Mutating a minibinder against an LprI family protein

The target was a lysozyme inhibitor LprI family protein from Paraburkholderia.

Target sequence: MLLMLGSFTPSRVNAQSIYSERFDYKLYRSSAAYFLGKSTAWIDELCKAQHNASQEDMDQCAHREFEDADDKLNKELRLFSEKAARNDKSLKADNYPLAWPYFKNSQDAWVQYRDNYCYGETYGLGQASMRYIVFWGCMERITKSRLQELKAPDAG

Starting binder sequence: MPSWPKAFSDERLIHLIEYAIHQMEELAEELKSGDLSSADRKEIIRELESYEKFLKVMLEELEERRKKQ

Folding the sequences together gives this model.
Amino acid sequence: MLLMLGSFTPSRVNAQSIYSERFDYKLYRSSAAYFLGKSTAWIDELCKAQHNASQEDMDQCAHREFEDADDKLNKELRLFSEKAARNDKSLKADNYPLAWPYFKNSQDAWVQYRDNYCYGETYGLGQASMRYIVFWGCMERITKSRLQELKAPDAG
Amino acid sequence: MPSWPKAFSDERLIHLIEYAIHQMEELAEELKSGDLSSADRKEIIRELESYEKFLKVMLEELEERRKKQ
Repeated sequence: MLLMLGSFTPSRVNAQSIYSERFDYKLYRSSAAYFLGKSTAWIDELCKAQHNASQEDMDQCAHREFEDADDKLNKELRLFSEKAARNDKSLKADNYPLAWPYFKNSQDAWVQYRDNYCYGETYGLGQASMRYIVFWGCMERITKSRLQELKAPDAG
Repeated sequence: MPSWPKAFSDERLIHLIEYAIHQMEELAEELKSGDLSSADRKEIIRELESYEKFLKVMLEELEERRKKQ
């Protein structure tokens, strides 16, 4: 049995790569999967008050806020699409152009805008321990802004 | 002034500032331990520098918000 005088200092050097490398947020598990087995009250306390949370805990707190905004946006989009589908039936019957294809295309373009903008802000930091908090914060902000846009009185 | 701090509410901004300070205190204590390889010491210093940059930007944003009130 060898007391490892030759053991490396491995984990901090490897952790550097996750704070500087390219990532695809769509491959990440949900914050619910990360916090499996924790109550909502426990998670709320961790995310709002604890200063001794791990870096990954804090990243997932920010991720959770984005997921909440994204869920609300998706619900609002579902309502919007149902209304557009009903109106398009009347437009089609009168041989008018349909509206939903253009709204769908605009939403697809908006997703591309949000993702690229937030990747750009994040990668622009270079190596940064807090980079995922910045990324999820950016995603949340832009998603909430879109939600407000869709809920404005003259948006229908 | 970078735009990313604007994503945070006042409460969240303050919490993240306090979190960053706590992380820097933990890292500073780790530097004192005396068990560190040269590579580990360099990485802790790099992490401290990362938190310092983050903290500076967050404090500047908090100050800008204070001026607007």

All structures and binding outcomes described here were computed, and none was measured.

The first trial put glutamate in place of the binder's Tyr19 and lysine in place of Glu43. Tyr19, in helix 2, had touched target His51, Met58 and Met130 and hydrogen-bonded to the backbone of Ala53 and Gln55; Glu43, in helix 3, had touched target Arg12 and Gln16. With these mutations, predicted affinity fell, and the starting design remained the parent. No reliable binding arrangement emerged, and neither mutation could be blamed separately.

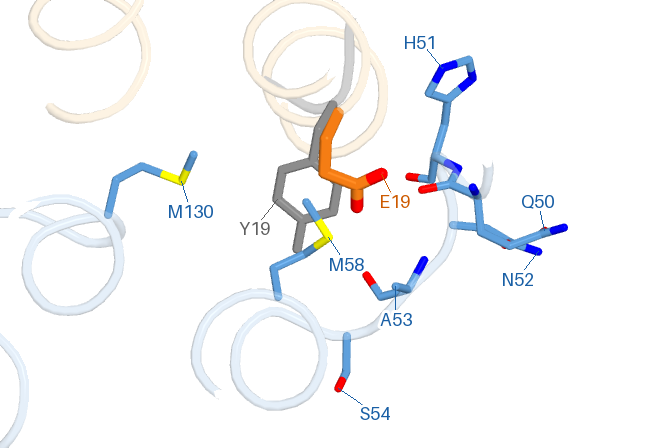
Glutamate (orange) in place of Tyr19 (gray), overlaid on the parent's pose, near target His51, Met58 and Met130 (blue). Only one of the repeated predictions is pictured each time, with dashes for its possible hydrogen bonds; a bond that most other predictions lack is treated as absent in the text.

The second trial put arginine in place of Lys6 and proline in place of Leu27, which had only grazed target Arg141 and Arg12, respectively. Against the parent, predicted binding was about the same, and neither was kept. Both positions stayed peripheral, perhaps explaining why even a helix-disrupting proline was tolerated.

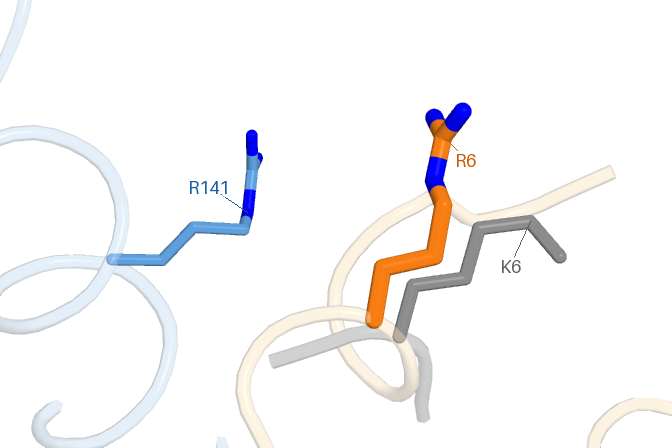
Arginine in place of Lys6, beside target Arg141.

The third trial put arginine in place of Trp4, which had rested on target Leu125 and Val134 from helix 1. The variant was predicted to be far less able to bind and was discarded. It could not be placed reliably; a charged side chain probably suited this nonpolar patch much less than a broad ring did.

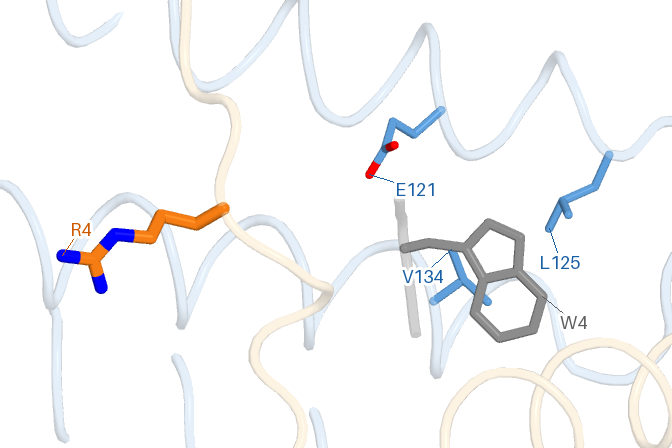
Arginine in place of Trp4, overlaid on the parent's pose, near target Glu121, Leu125 and Val134.

The fourth trial combined glycine in place of Leu16, which had touched target Ile133 from helix 2, with asparagine in place of Tyr19, beside target Met58 and Met130. The predicted effect was a large reduction in binding, so the parent stayed. No dependable complex was obtained, possibly because shrinking both side chains removed too much packing surface.

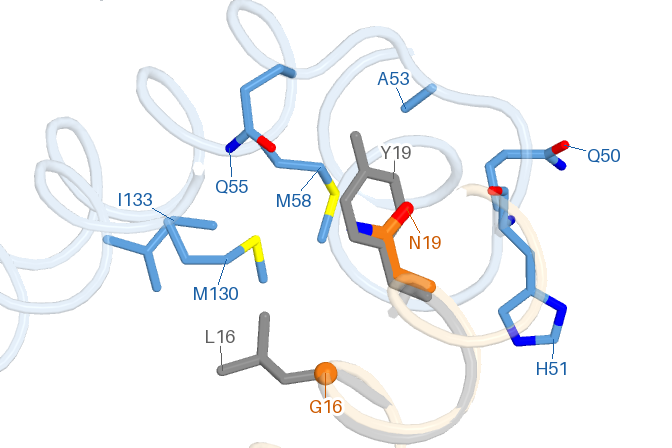
Asparagine in place of Tyr19 and glycine in place of Leu16, overlaid on the parent's pose, near target Met58, Met130 and Ile133.

The fifth trial put aspartate in place of Glu47, a helix 3 residue salt-bridged to target Arg12. Predicted affinity held about level, and the parent was retained. Aspartate kept the bridge and added a hydrogen bond to target Ser129, suggesting that either length of acid would serve.

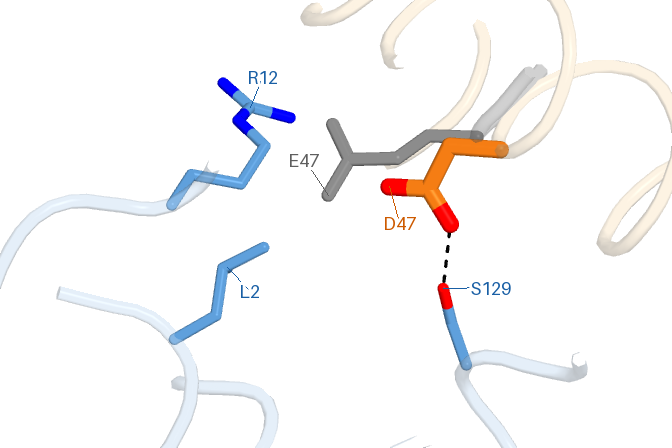
Aspartate in place of Glu47, near target Arg12 and Ser129.

The sixth trial put serine in place of Ala7, which had lain against target Gly137 and Arg141, and valine in place of His15, which had touched target Lys48. The pair was predicted to make a better binder, which became the parent. Serine kept alanine's contacts and hydrogen-bonded to target Arg141 and the Gly137 backbone. Valine met target Gln50, and binder Trp4 gained contact with target Glu121. Either mutation could have supplied the benefit.

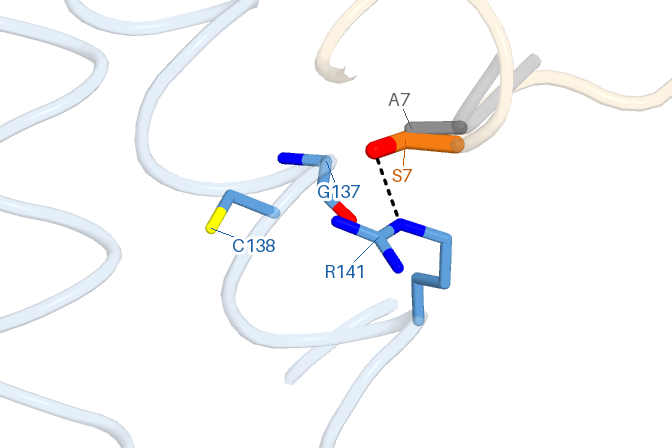
Serine in place of Ala7, near target Gly137 and Arg141.

The seventh trial put leucine in place of Tyr19 and tyrosine in place of Phe54. Tyr19 had been touching target Gln50, Ala53, Gln55, Met58 and Met130, while Phe54, in helix 3, covered target Met130 and Val134. The variant was expected to bind far less well and was dropped. It had no trustworthy placement, though lost hydrogen bonds at 19 or a hydroxyl on nonpolar surface at 54 were plausible causes.

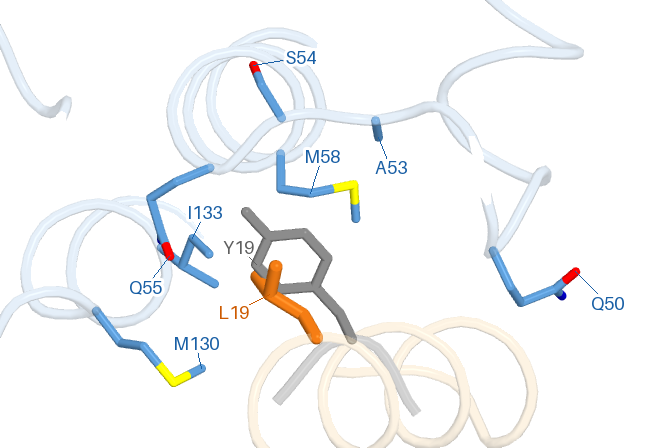
Leucine in place of Tyr19, near target Gln55, Met58 and Met130.

The eighth trial put arginine in place of Leu16, the neighbor of target Ile133. This greatly reduced modelled binding and was rejected. Arginine still touched that isoleucine, and binder Arg12 gained a salt bridge to target Glu65, so the likely cost was confining a charge among hydrophobic groups.

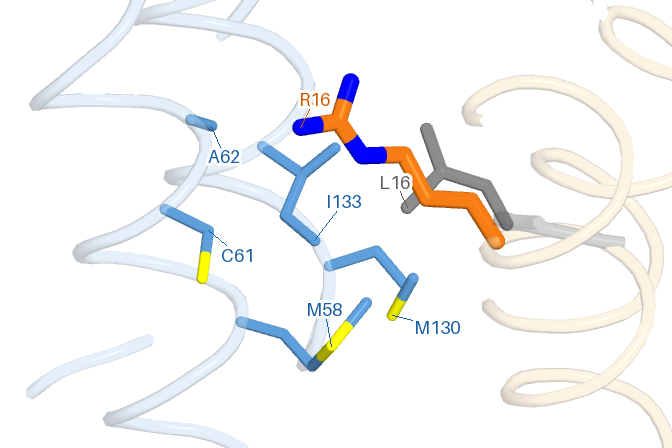
Arginine in place of Leu16, near target Met58, Met130 and Ile133.

The ninth trial put phenylalanine in place of Leu16, against target Ile133, and glycine in place of Glu26, which had no consistent target contact. Predicted affinity fell, and the parent stayed. The ring additionally reached target Met58, but binder Trp4 lost target Leu125, and binder Ser50 lost its hydrogen bond to the backbone of target Ser129. Extra bulk may have disturbed the fit, or glycine may have loosened helix 2.

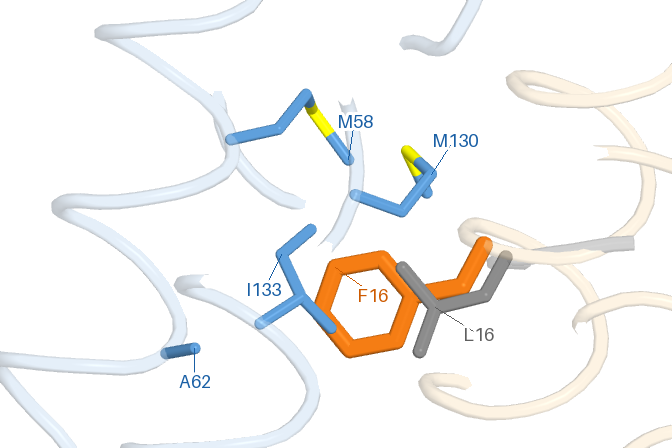
Phenylalanine in place of Leu16, near target Met58 and Ile133.

The tenth trial put glycine in place of binder Arg12, which had brushed target Ala62, Glu65 and Glu140, and leucine in place of Tyr19, with its bonds to the target backbone. The result was predicted to be a far poorer binder and was set aside. Leucine touched target Gln55, Met58 and Met130 without those bonds, and the binder shifted. Nonpolar contact alone may have been insufficient at 19, although glycine could also have contributed.

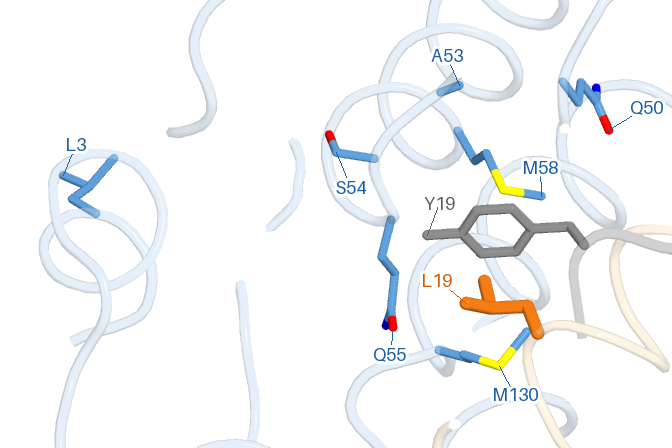
Leucine in place of Tyr19, near target Ala53, Gln55, Met58 and Met130.

The eleventh trial put glutamine in place of Glu43, which had touched target Arg12 and Gln16 and hydrogen-bonded to target Gln127. The variant was predicted to bind better and became the parent. Glutamine kept the packing but lost the hydrogen bond, so the contacts did not explain the gain. Perhaps a neutral amide was easier to withdraw from water.

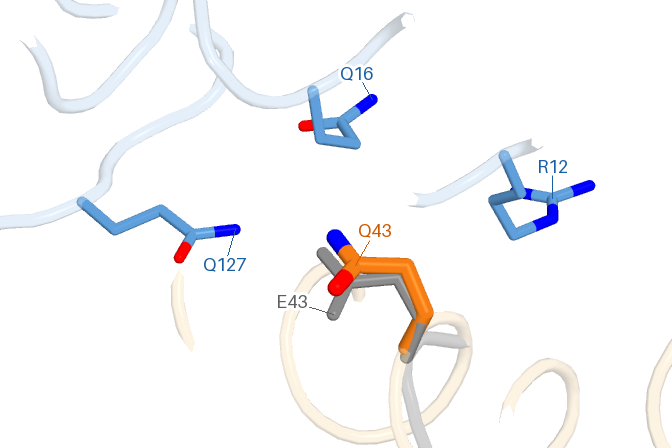
Glutamine in place of Glu43, near target Arg12, Gln16 and Gln127.

The twelfth trial combined glutamate in place of Tyr19, beside target Met58 and Met130, with leucine in place of Glu30, which had formed a salt bridge with target Arg12. The computed effect was a large loss of binding, and both were discarded. No reliable complex emerged. Placing an acid by the methionines and removing the bridge could each have hurt.

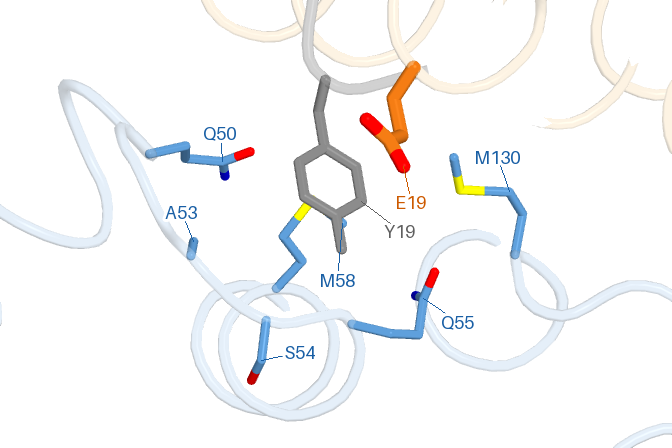
Glutamate in place of Tyr19, near target Gln55, Met58 and Met130.

The thirteenth trial put phenylalanine in place of Glu18, which had hydrogen-bonded to target Gln50 from helix 2. Predicted affinity fell sharply, and the parent stayed. The ring found no lasting partner, and binder Ser7 lost its hydrogen bond to target Arg141. An exposed hydrophobic group and altered seating were possible causes.

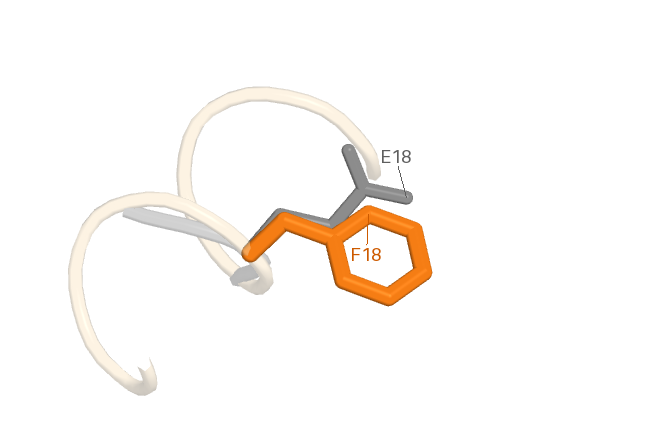
Phenylalanine in place of Glu18, with the parent overlaid on the new pose and no target residue close enough to draw.

The fourteenth trial put valine in place of Leu16, against target Ile133, and methionine in place of Phe54, against target Met130 and Val134. The pair was predicted to make a much poorer binder and was dropped. Valine lost the isoleucine and only skimmed target Met58 and Met130, while methionine exchanged target Val134 for Leu125. Both were still hydrophobic, suggesting that shape mattered at one or both sites.

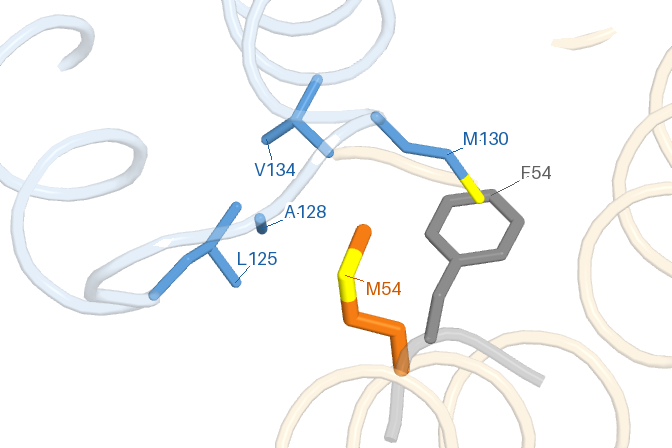
Methionine in place of Phe54, near target Leu125, Met130 and Val134.

The fifteenth trial put tyrosine in place of binder Arg12, which in this parent had hydrogen-bonded to the backbone of target Cys47. The variant was expected to be far less able to bind and was rejected. Tyrosine merely grazed target Met58, Cys61 and Ala62; it probably could not reproduce arginine's long, charged reach.

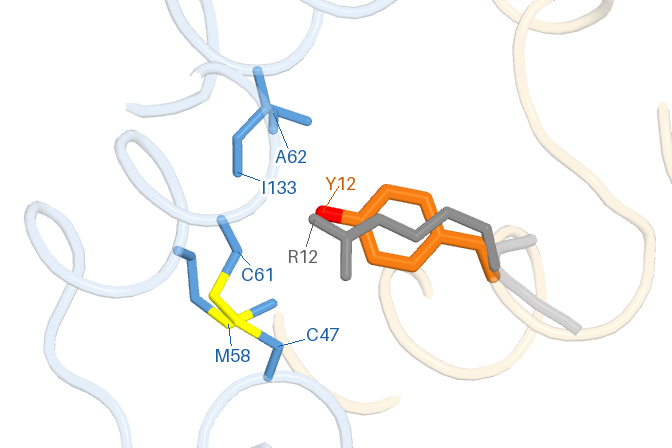
Tyrosine in place of binder Arg12, near target Cys47, Met58, Cys61 and Ala62.

The sixteenth trial put alanine back in place of Ser7, which had hydrogen-bonded to target Arg141, and histidine in place of Tyr19, which had bonded to the backbone of target Ala53 and Gln55. The predicted effect was improved binding, and this variant became the parent. Alanine still touched target Gly137 and Arg141, so the serine hydroxyl appeared dispensable. Histidine lay against target Gln55 and Met58 and hydrogen-bonded to the former, plausibly preserving tyrosine's combination of ring and polarity. Binder Arg12 gained a salt bridge to target Glu140, despite approaching the positive target Lys144, while binder Glu18 lost its bond to target Gln50. Neither mutation's contribution was isolated.

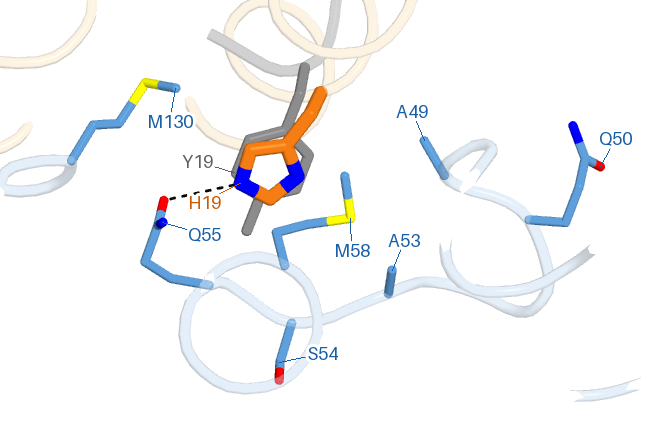
Histidine in place of Tyr19, near target Gln55, Met58 and Met130.

The seventeenth trial put glycine in place of Ser3, which had hydrogen-bonded to target Glu121, and tyrosine in place of Phe54, which had touched target Ala128, Met130 and Val134. Predicted affinity fell steeply, and neither was kept. Glycine scarcely reached the glutamate, and tyrosine left target Val134 and bonded to the backbone of target Ser129, which binder Ser50 released. Removing one hydroxyl or adding the other could have upset the fit.

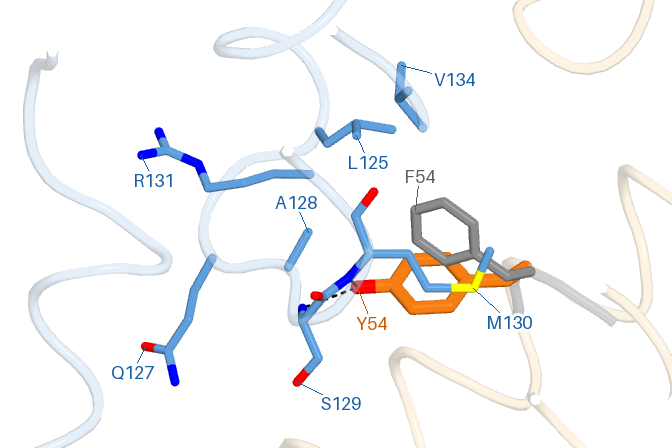
Tyrosine in place of Phe54, near target Ser129, Met130 and Val134.

The eighteenth trial put phenylalanine in place of Ser3, the partner of target Glu121, and tyrosine in place of Ile44, which had touched target Arg12. The result was predicted to be a far poorer binder and was discarded. Phenylalanine met target Tyr117, Arg141 and Ile142, but tyrosine found no stable contact, and the binder shifted, losing its bridge to target Glu140. The added bulk may have displaced it.

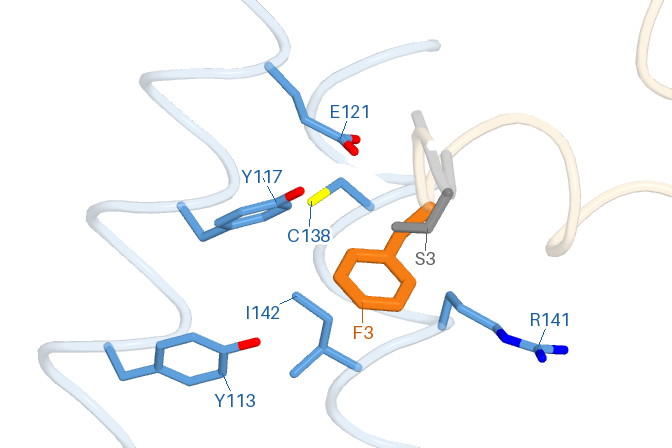
Phenylalanine in place of Ser3, with the parent overlaid on the new pose, near target Tyr117, Glu121, Arg141 and Ile142.

The best design came from the sixteenth trial and was predicted to bind far better than the start. It carried valine in place of His15, histidine in place of Tyr19 and glutamine in place of Glu43.

Final binder sequence: MPSWPKAFSDERLIVLIEHAIHQMEELAEELKSGDLSSADRKQIIRELESYEKFLKVMLEELEERRKKQ

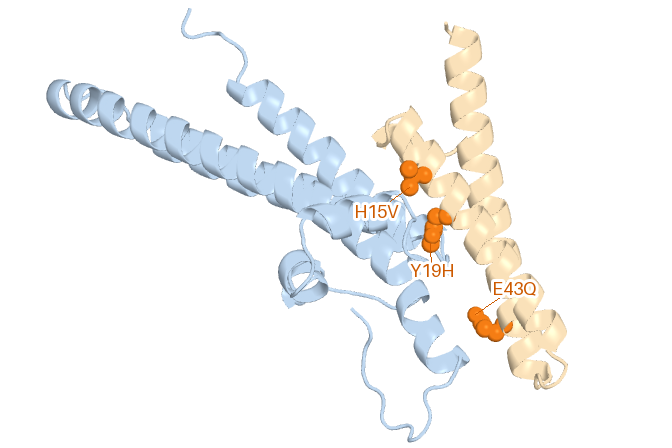
The final complex, with the target pale blue, the binder pale orange and side chains differing from the start as orange spheres.

The predictions favored a hydrophobic center in which binder Trp4, Phe8, Leu16, Tyr51 and Phe54 covered target Met130, Ile133 and Val134, although positions 8 and 51 were never varied. Around it, they favored a hydrogen-bonding ring at binder position 19, a small residue at 7, arginine at 12, glutamate over phenylalanine at 18 and glutamine at 43. Either acid served at 47 opposite target Arg12, while support for binder Ser3, Val15, Glu30 and Ile44 came only from paired mutations. The predictions disfavored arginine at 4 or 16 and, in paired mutations, reshaping Leu16, replacing Phe54 or giving up the ring at 19.